The target was a bacterial thiamine pyrophosphate-binding protein, or possibly one domain of it. Its binding site was a mostly helical surface bordered by strands.

Target sequence: MTTTVGQYLLDRLKDYGVRHVFGVPGDYNLEFLDLIEDDPGLEWVGNCNELNGAYASDGYGRINSMAALVTTFGVGELSAINGVAGSYAESVPVVKIVGMPSRNASINRRYMHHTLGDGEFMKFYDMYRAITVARTVLNKQNAKSEIDRVLAECALHKKPVYIGIPADVAHLSIDVSTPMIYKPKSDKKS

Starting minibinder, 65 residues: GEKEEMLIQLYRLGHRVIALFEALYTLTVKGKISKEEDKALRELLAKAIPEFIAFAEEVRKEFGV

A model of the two together, with the target as the first chain:
């Protein structure tokens, strides 16, 4: 079966019970947001800012098996960090999904959309190490295995995780017909 | 120490209240909230608000505010 990286992520989120996706649109997540808005099983619920989105996701994750928060690279990651840190401290399963610049844009350095400067886009990824139990940045080759792993870790530990999606990756086709078996250390289902 | 741990706990209780209010507000005003979601959020808020208020009074007395 063939799907896109973005749609595979959304389908796995729905498998974990996600029905609402919170966040703020930005330049690097617009194609991913189109997938959410086109998915009849999901509702995009836009927030006034990224911190509000992080809080809404936290609250949703307290009544649901998992929550999803979509932000964009840079300032949005800084704006959301206090909310995600609270979710980590309180053991709330929030999947933070970050639209990131394409590899070509990152290589060519684009200052118009970055307050911290180009070439160091991994700084935000590294900052989230302290407040997540799993992190990844997707590409075509790793998407299925990393999505399966990171979401399973989120569900097992009931703590935030981080998934970066470069803008040019969300619509790439992947083959998901070959089973990938990832089992967390315990299968906790409520 | 003890005072630092009290402040950390107050922060966590406050975060919980804010998160539940934000989820309820966002789903009600900007999205679609099911009866089950509404009930669950309201039940958690009904527990969280008194817990926050009670602990905030302990912190207030300890810090002299």
């Amino acid at each position: 079966m063939t799907t896109t990286v973005g749609q595979y992520l959304l389908d796995r989120l729905k498998d974990y019970g996600v029905r609402h996706v919170f966040g703020v649109p930005g330049d690097y997540n617009l194609e991913f947001l189109d997938l959410i808005e086109d998915d009849p099983g999901l509702e995009w619920v836009g927030n006034c800012n990224e911190l509000n989105g992080a809080y809404a996701s936290d609250g949703y994750g307290r009544i649901n098996s998992m929550a999803a928060l979509v932000t964009t690279f840079g300032v949005g990651e800084l704006s959301a960090i206090n909310g995600v840190a609270g979710s980590y401290a309180e053991s709330v399963p929030v999947v933070k999904i970050v639209g990131m610049p394409s590899r070509n844009a990152s290589i060519n350095r684009r200052y118009m959309h970055h307050t911290l400067g180009d070439g160091e886009f991994m700084k935000f990824y590294d900052m989230y190490r302290a407040i997540t139990v799993a992190r990844t940045v997707l590409n075509k080759q790793n998407a299925k295995s990393e999505i399966d792993r990171v979401l399973a870790e989120c569900a097992l530990h009931k703590k935030p995780v981080y998934i970066g999606i470069p803008a040019d990756v969300a619509h790439l086709s992947i083959d998901v017909s070959t089973p990938m078996i990832y089992k967390p250390k315990s299968d906790k289902k409520s | 120490g003890e005072k630092e741990e009290m402040l950390i706990q107050l922060y966590r209780l406050g975060h919980r209240v804010i998160a539940l209010f934000e989820a309820l507000y966002t789903l009600t005003v900007k999205g679609k909230i099911s009866k089950e979601e509404d009930k669950a959020l309201r039940e958690l808020l009904a527990k969280a608000i008194p817990e926050f208020i009670a602990f905030a009074e302990e912190v207030r007395k300890e810090f002299g505010v």

The binder's first helix ran from target Glu90, past Tyr55 and Arg62, to the strands bearing His20, Phe22 and Val45. Its second helix rested against target Arg62 and Ile63. All structures and binding effects here were model predictions, and experiments might show something different.

## Round 1: Binder positions 18, 19 and 20

Valine in place of Ile18, leucine in place of Ala19 and histidine in place of Leu20 severely compromised predicted affinity. In the starting design, which was the first baseline, Ile18 and Ala19 lay against target Tyr55, Ala19 also met Asp58, and Leu20 touched Arg62. The variant could not be placed reliably. Leucine may have crowded a space suited to alanine, but no change was tested separately.

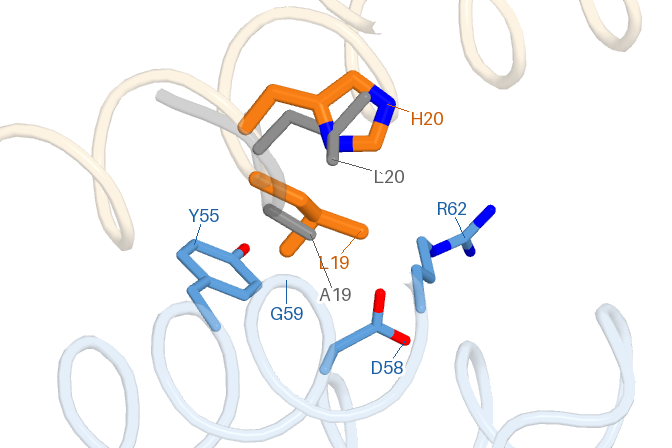
Leucine in place of Ala19 and histidine in place of Leu20, with old side chains gray, new ones orange, and target Tyr55, Asp58, Gly59 and Arg62 blue. These views use one predicted model apiece and draw its polar contacts as dashes; the discussion ignores those that don't recur across predictions.

## Round 2: Binder positions 16, 32 and 41

In the variant with glutamine in place of Arg16, leucine in place of Lys32 and valine in place of Leu41, the modelled interaction was greatly weakened. Arg16 had formed a salt bridge with target Glu90, Lys32 had lain against Glu43, and Leu41 against Ile63. No dependable complex emerged, perhaps because two positive charges beside acidic target residues were removed.

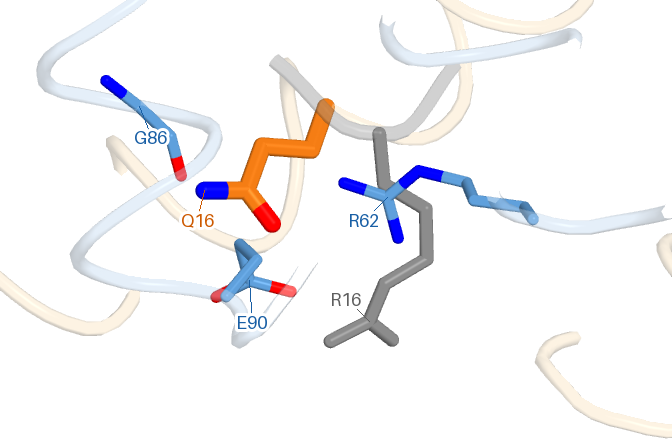
Glutamine in place of Arg16, overlaid on the baseline pose near target Arg62, Gly86 and Glu90.

## Round 3: Binder position 30

With glutamine in place of Lys30, the binder was expected to engage the target far more strongly. Lysine had only grazed the target around Val45 and Gly46, whereas glutamine hydrogen-bonded to the Gly46 backbone. Binder Lys32 also gained a hydrogen bond to the backbone of target Trp44. An amide can both donate and accept hydrogen bonds, which probably suited this strand. The variant became the baseline.

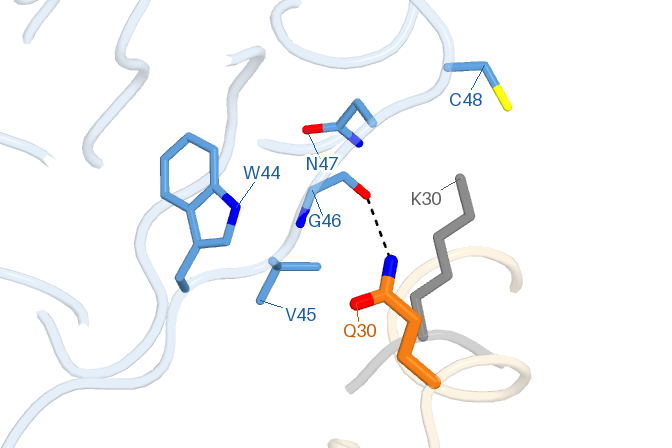
Glutamine in place of Lys30, beside target Trp44 through Cys48.

## Round 4: Binder positions 12, 13 and 30

Lysine in place of Arg12, alanine in place of Leu13 and asparagine in place of Gln30 were evaluated together, and the binding prediction was unfavorable. Lys12 settled against target Glu90, which arginine had only brushed, and position 13 stayed off the interface. Asn30 touched target Val45 but lacked the Gly46 hydrogen bond. Being one carbon shorter, it may have fallen short, though its effect was not isolated.

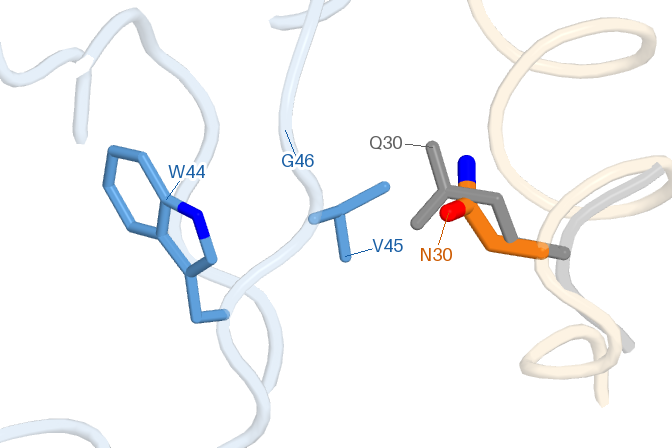
Asparagine in place of Gln30, with target Trp44, Val45 and Gly46.

## Round 5: Binder positions 12, 16 and 32

For predicted binding, leucine in place of Arg12, glutamate in place of Arg16 and tyrosine in place of Lys32 were very harmful. The baseline had paired Arg16 with target Glu90 and bonded Lys32 to the Trp44 backbone, but the variant's position was uncertain. Glu16 could have repelled target Glu90, and tyrosine may have been unable to reproduce lysine's hydrogen bond.

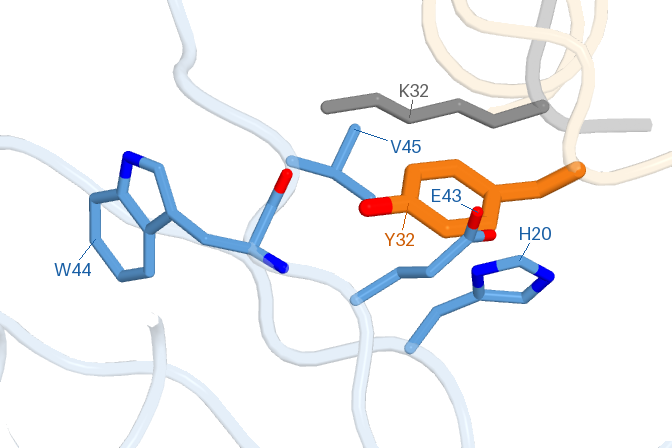
Tyrosine in place of Lys32, overlaid on the baseline pose near target His20, Glu43, Trp44 and Val45.

## Round 6: Binder positions 35, 39 and 65

Per the model, glutamate in place of Lys35, glutamate in place of Lys39 and leucine in place of Val65 probably enhanced recognition of the target. None of these positions, two in the second helix and one at the chain's end, held a lasting target contact before or after, so contacts did not explain the gain. All three changes entered the baseline.

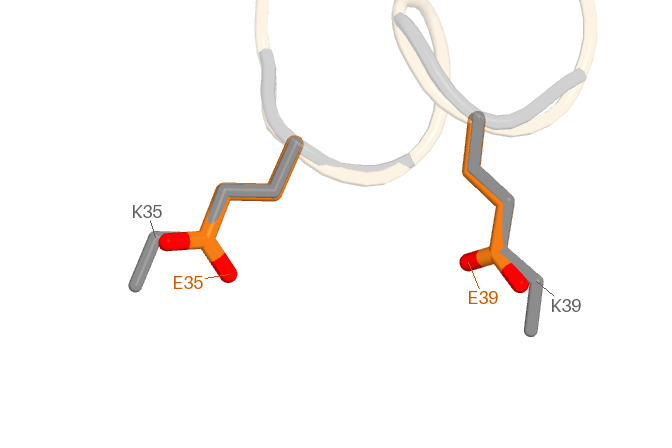
Glutamate in place of both Lys35 and Lys39, with no target residue near enough to draw.

## Round 7: Binder position 27

Tyrosine in place of Leu27 sharply reduced computed affinity. From the first helix, leucine had nestled against target His20, Phe22 and Val45, a largely nonpolar patch on the strands. The model found no convincing arrangement for the variant. A rigid ring tipped with a hydroxyl was plausibly too large or too polar there, and leucine stayed.

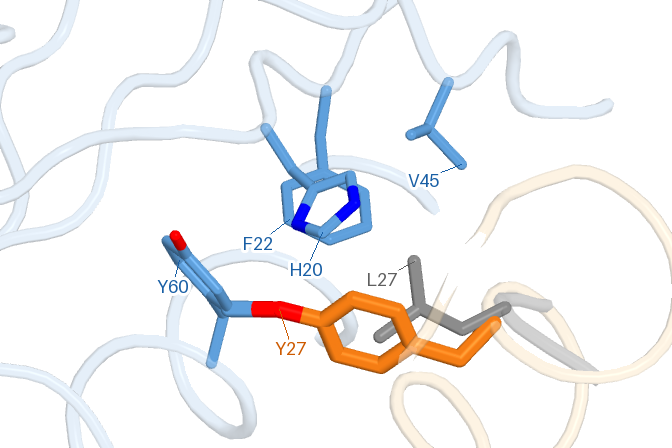
Tyrosine in place of Leu27, with target His20, Phe22, Val45 and Tyr60.

## Round 8: Binder position 15

In the variant with tryptophan in place of His15, the predicted interaction was roughly preserved. Histidine had touched target Tyr55, Gly83 and Gly86 and hydrogen-bonded to Asp58. Tryptophan kept the first three contacts and reached Asn82 but gave up Asp58, while binder Ala19 lost contact with target Tyr55. The larger ring's surface may have offset those losses. The baseline kept histidine.

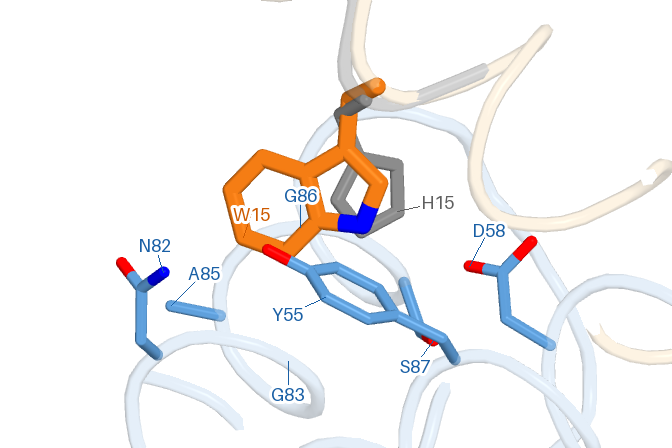
Tryptophan in place of His15, among target residues including Tyr55, Asp58, Asn82, Gly83 and Gly86.

## Round 9: Binder position 27

With glutamine in place of Leu27, engagement with the target was expected to be badly impaired. Leucine's fit against target His20, Phe22 and Val45 gave way to an uncertain placement. Glutamine is close to leucine in size but polar, so bulk alone was unlikely to explain both this result and tyrosine's. The patch appeared to prefer a medium-sized hydrophobic side chain.

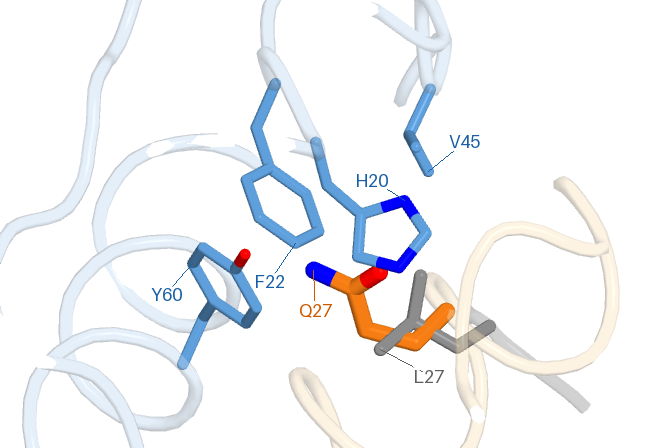
Glutamine in place of Leu27, overlaid on the baseline pose near target His20, Phe22, Val45 and Tyr60.

## Round 10: Binder positions 18, 27 and 30

Leucine in place of Ile18, glycine in place of Leu27 and phenylalanine in place of Gln30 were assessed for binding, and the computed verdict was strongly unfavorable. No trustworthy complex resulted. Glycine removed the side chain facing target Phe22, and phenylalanine had no amide for Gly46. Either could have mattered, as could reshaping the contact between binder position 18 and target Tyr55.

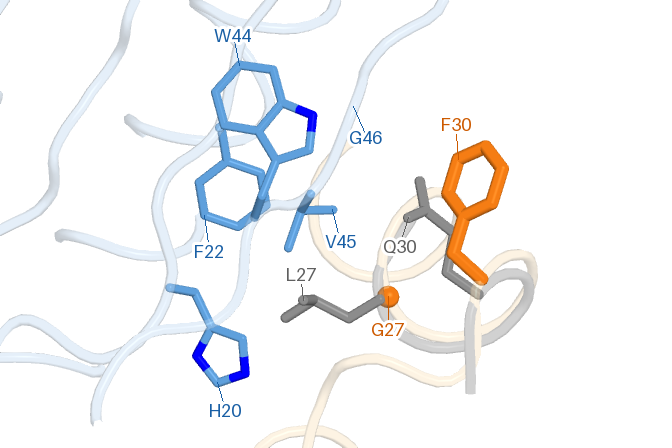
Glycine in place of Leu27 and phenylalanine in place of Gln30, with target His20, Phe22 and Trp44 through Gly46.

## Round 11: Binder positions 16, 20 and 40

For modelled binding, isoleucine in place of Arg16, glutamate in place of Leu20 and glycine in place of Ala40 were harmful. Ile16 touched target Arg62 and Glu90 without arginine's salt bridge. Glu20, like leucine, simply lay against target Arg62, and Gly40 lost most of alanine's contact with Ile63. Binder Arg12 also lost a hydrogen bond to the target's Ala89 backbone, and His15 its packing against Asp58. Several small losses may have added up.

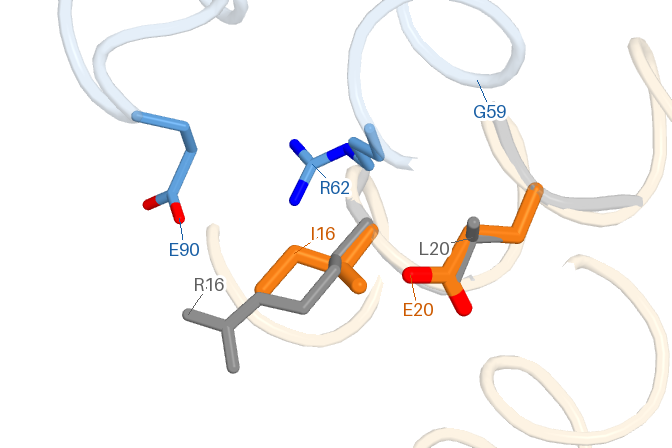
Isoleucine in place of Arg16 and glutamate in place of Leu20, with target Gly59, Arg62 and Glu90.

## Round 12: Binder position 13

According to the model, alanine in place of Leu13 probably improved recognition of the target. Neither side chain touched it consistently, so any benefit was presumably indirect, perhaps through alanine's preference for helices. The result suggested that round 4 had suffered from its other changes, although the baseline had since shifted. Ala13 was carried forward.

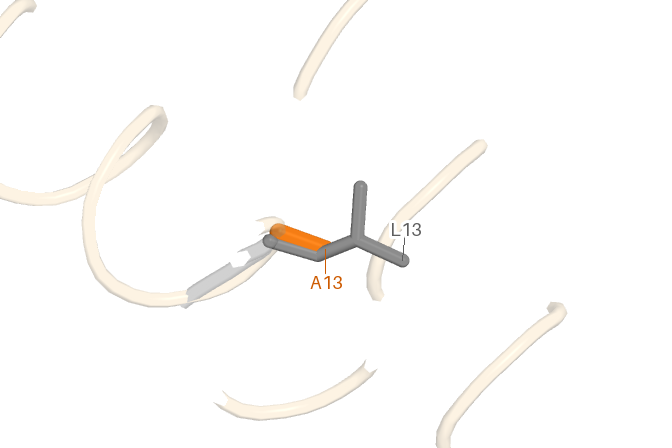
Alanine in place of Leu13, with no target residue close enough to show.

## Round 13: Binder position 12

Asparagine in place of Arg12 left predicted affinity about the same. In this baseline, arginine formed a salt bridge with target Glu90 and a hydrogen bond to the Ala89 backbone. Asparagine retained only the packing against Glu90. Those polar bonds apparently added little, as can happen where water competes for them. Arg12 was retained.

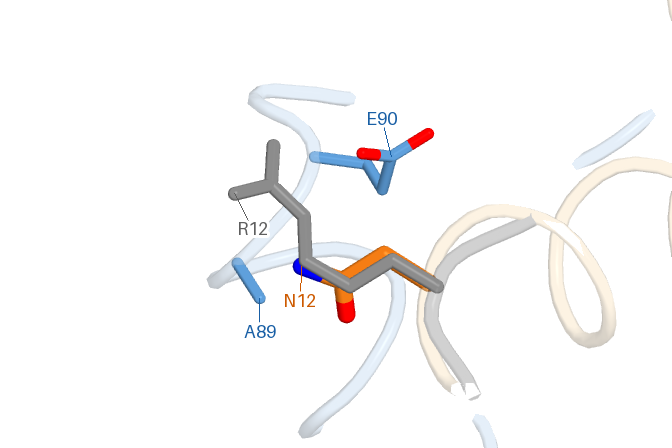
Asparagine in place of Arg12, beside target Ala89 and Glu90.

## Round 14: Binder position 18

In the variant with phenylalanine in place of Ile18, the computed interaction was essentially unchanged. Both side chains leaned on target Tyr55, suggesting that nonpolar surface sufficed and an aromatic partner offered nothing extra. Isoleucine remained in the baseline.

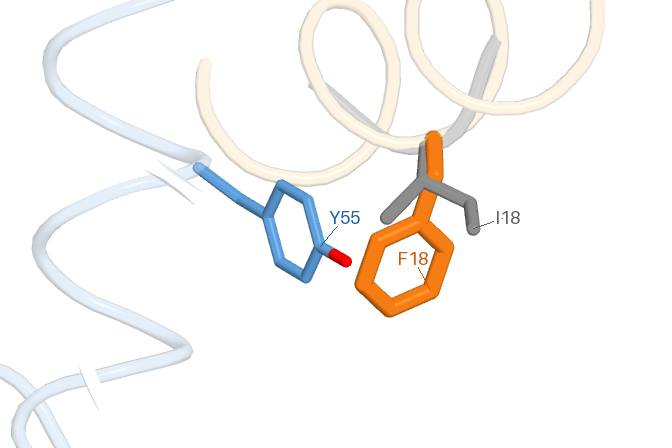
Phenylalanine in place of Ile18, next to target Tyr55.

## Round 15: Binder positions 12, 20 and 41

With tryptophan in place of Arg12, glutamate in place of Leu20 and tyrosine in place of Leu41, engagement was predicted to be impaired. Trp12 traded arginine's polar bonds for packing against target Gly86 and Ala89, and Glu20 stayed against Arg62. Tyr41 kept the contact with target Ile63 and added hydrogen bonds to the Gly59 and Tyr60 backbones.

Elsewhere, binder Glu37 lost its hydrogen bond to target His20, and binder His15 and Leu44 lost their packing against Asp58 and Arg62, respectively. The new bonds may have come at the expense of the wider fit, and the changes were dropped.

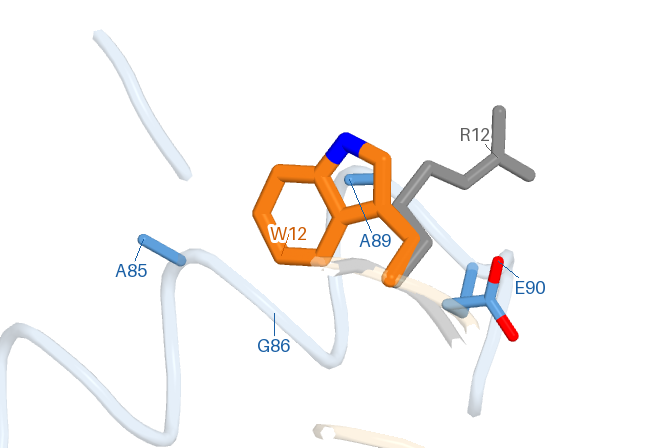
Tryptophan in place of Arg12, with target Ala85, Gly86, Ala89 and Glu90.

## The resulting design

The best design came from round 12 and was predicted to bind far better than the start. It carried alanine in place of Leu13, glutamine in place of Lys30, glutamate in place of both Lys35 and Lys39, and leucine in place of Val65.

Final sequence: GEKEEMLIQLYRAGHRVIALFEALYTLTVQGKISEEEDEALRELLAKAIPEFIAFAEEVRKEFGL

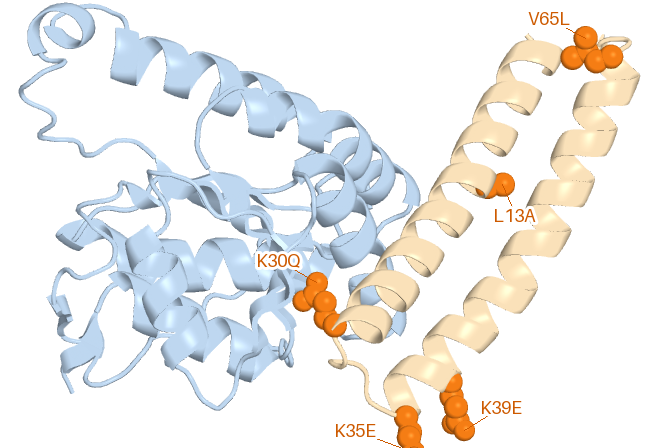
The whole final complex, with the target pale blue, the binder pale orange and side chains that differ from the start as orange spheres.

The predictions most clearly favored two binder residues facing the target's strands: a medium-sized hydrophobic side chain, leucine, at position 27 against His20, Phe22 and Val45, and glutamine at 30 to reach the Gly46 backbone. Against target Tyr55, they accepted histidine or tryptophan at binder position 15 and isoleucine or phenylalanine at 18, while position 12 tolerated losing its charge. Away from the interface, they favored binder Ala13 and, as a group, Glu35, Glu39 and Leu65.

On the weaker evidence of combined changes, they favored keeping binder Arg16 and Lys32 near target Glu90 and Glu43, a small Ala19, and nonpolar Leu20, Ala40 and Leu41 against target Arg62 and Ile63. They disfavored combinations that put glutamate at binder position 20 or shortened or removed the amide at 30 and, most directly, tyrosine or glutamine in place of Leu27.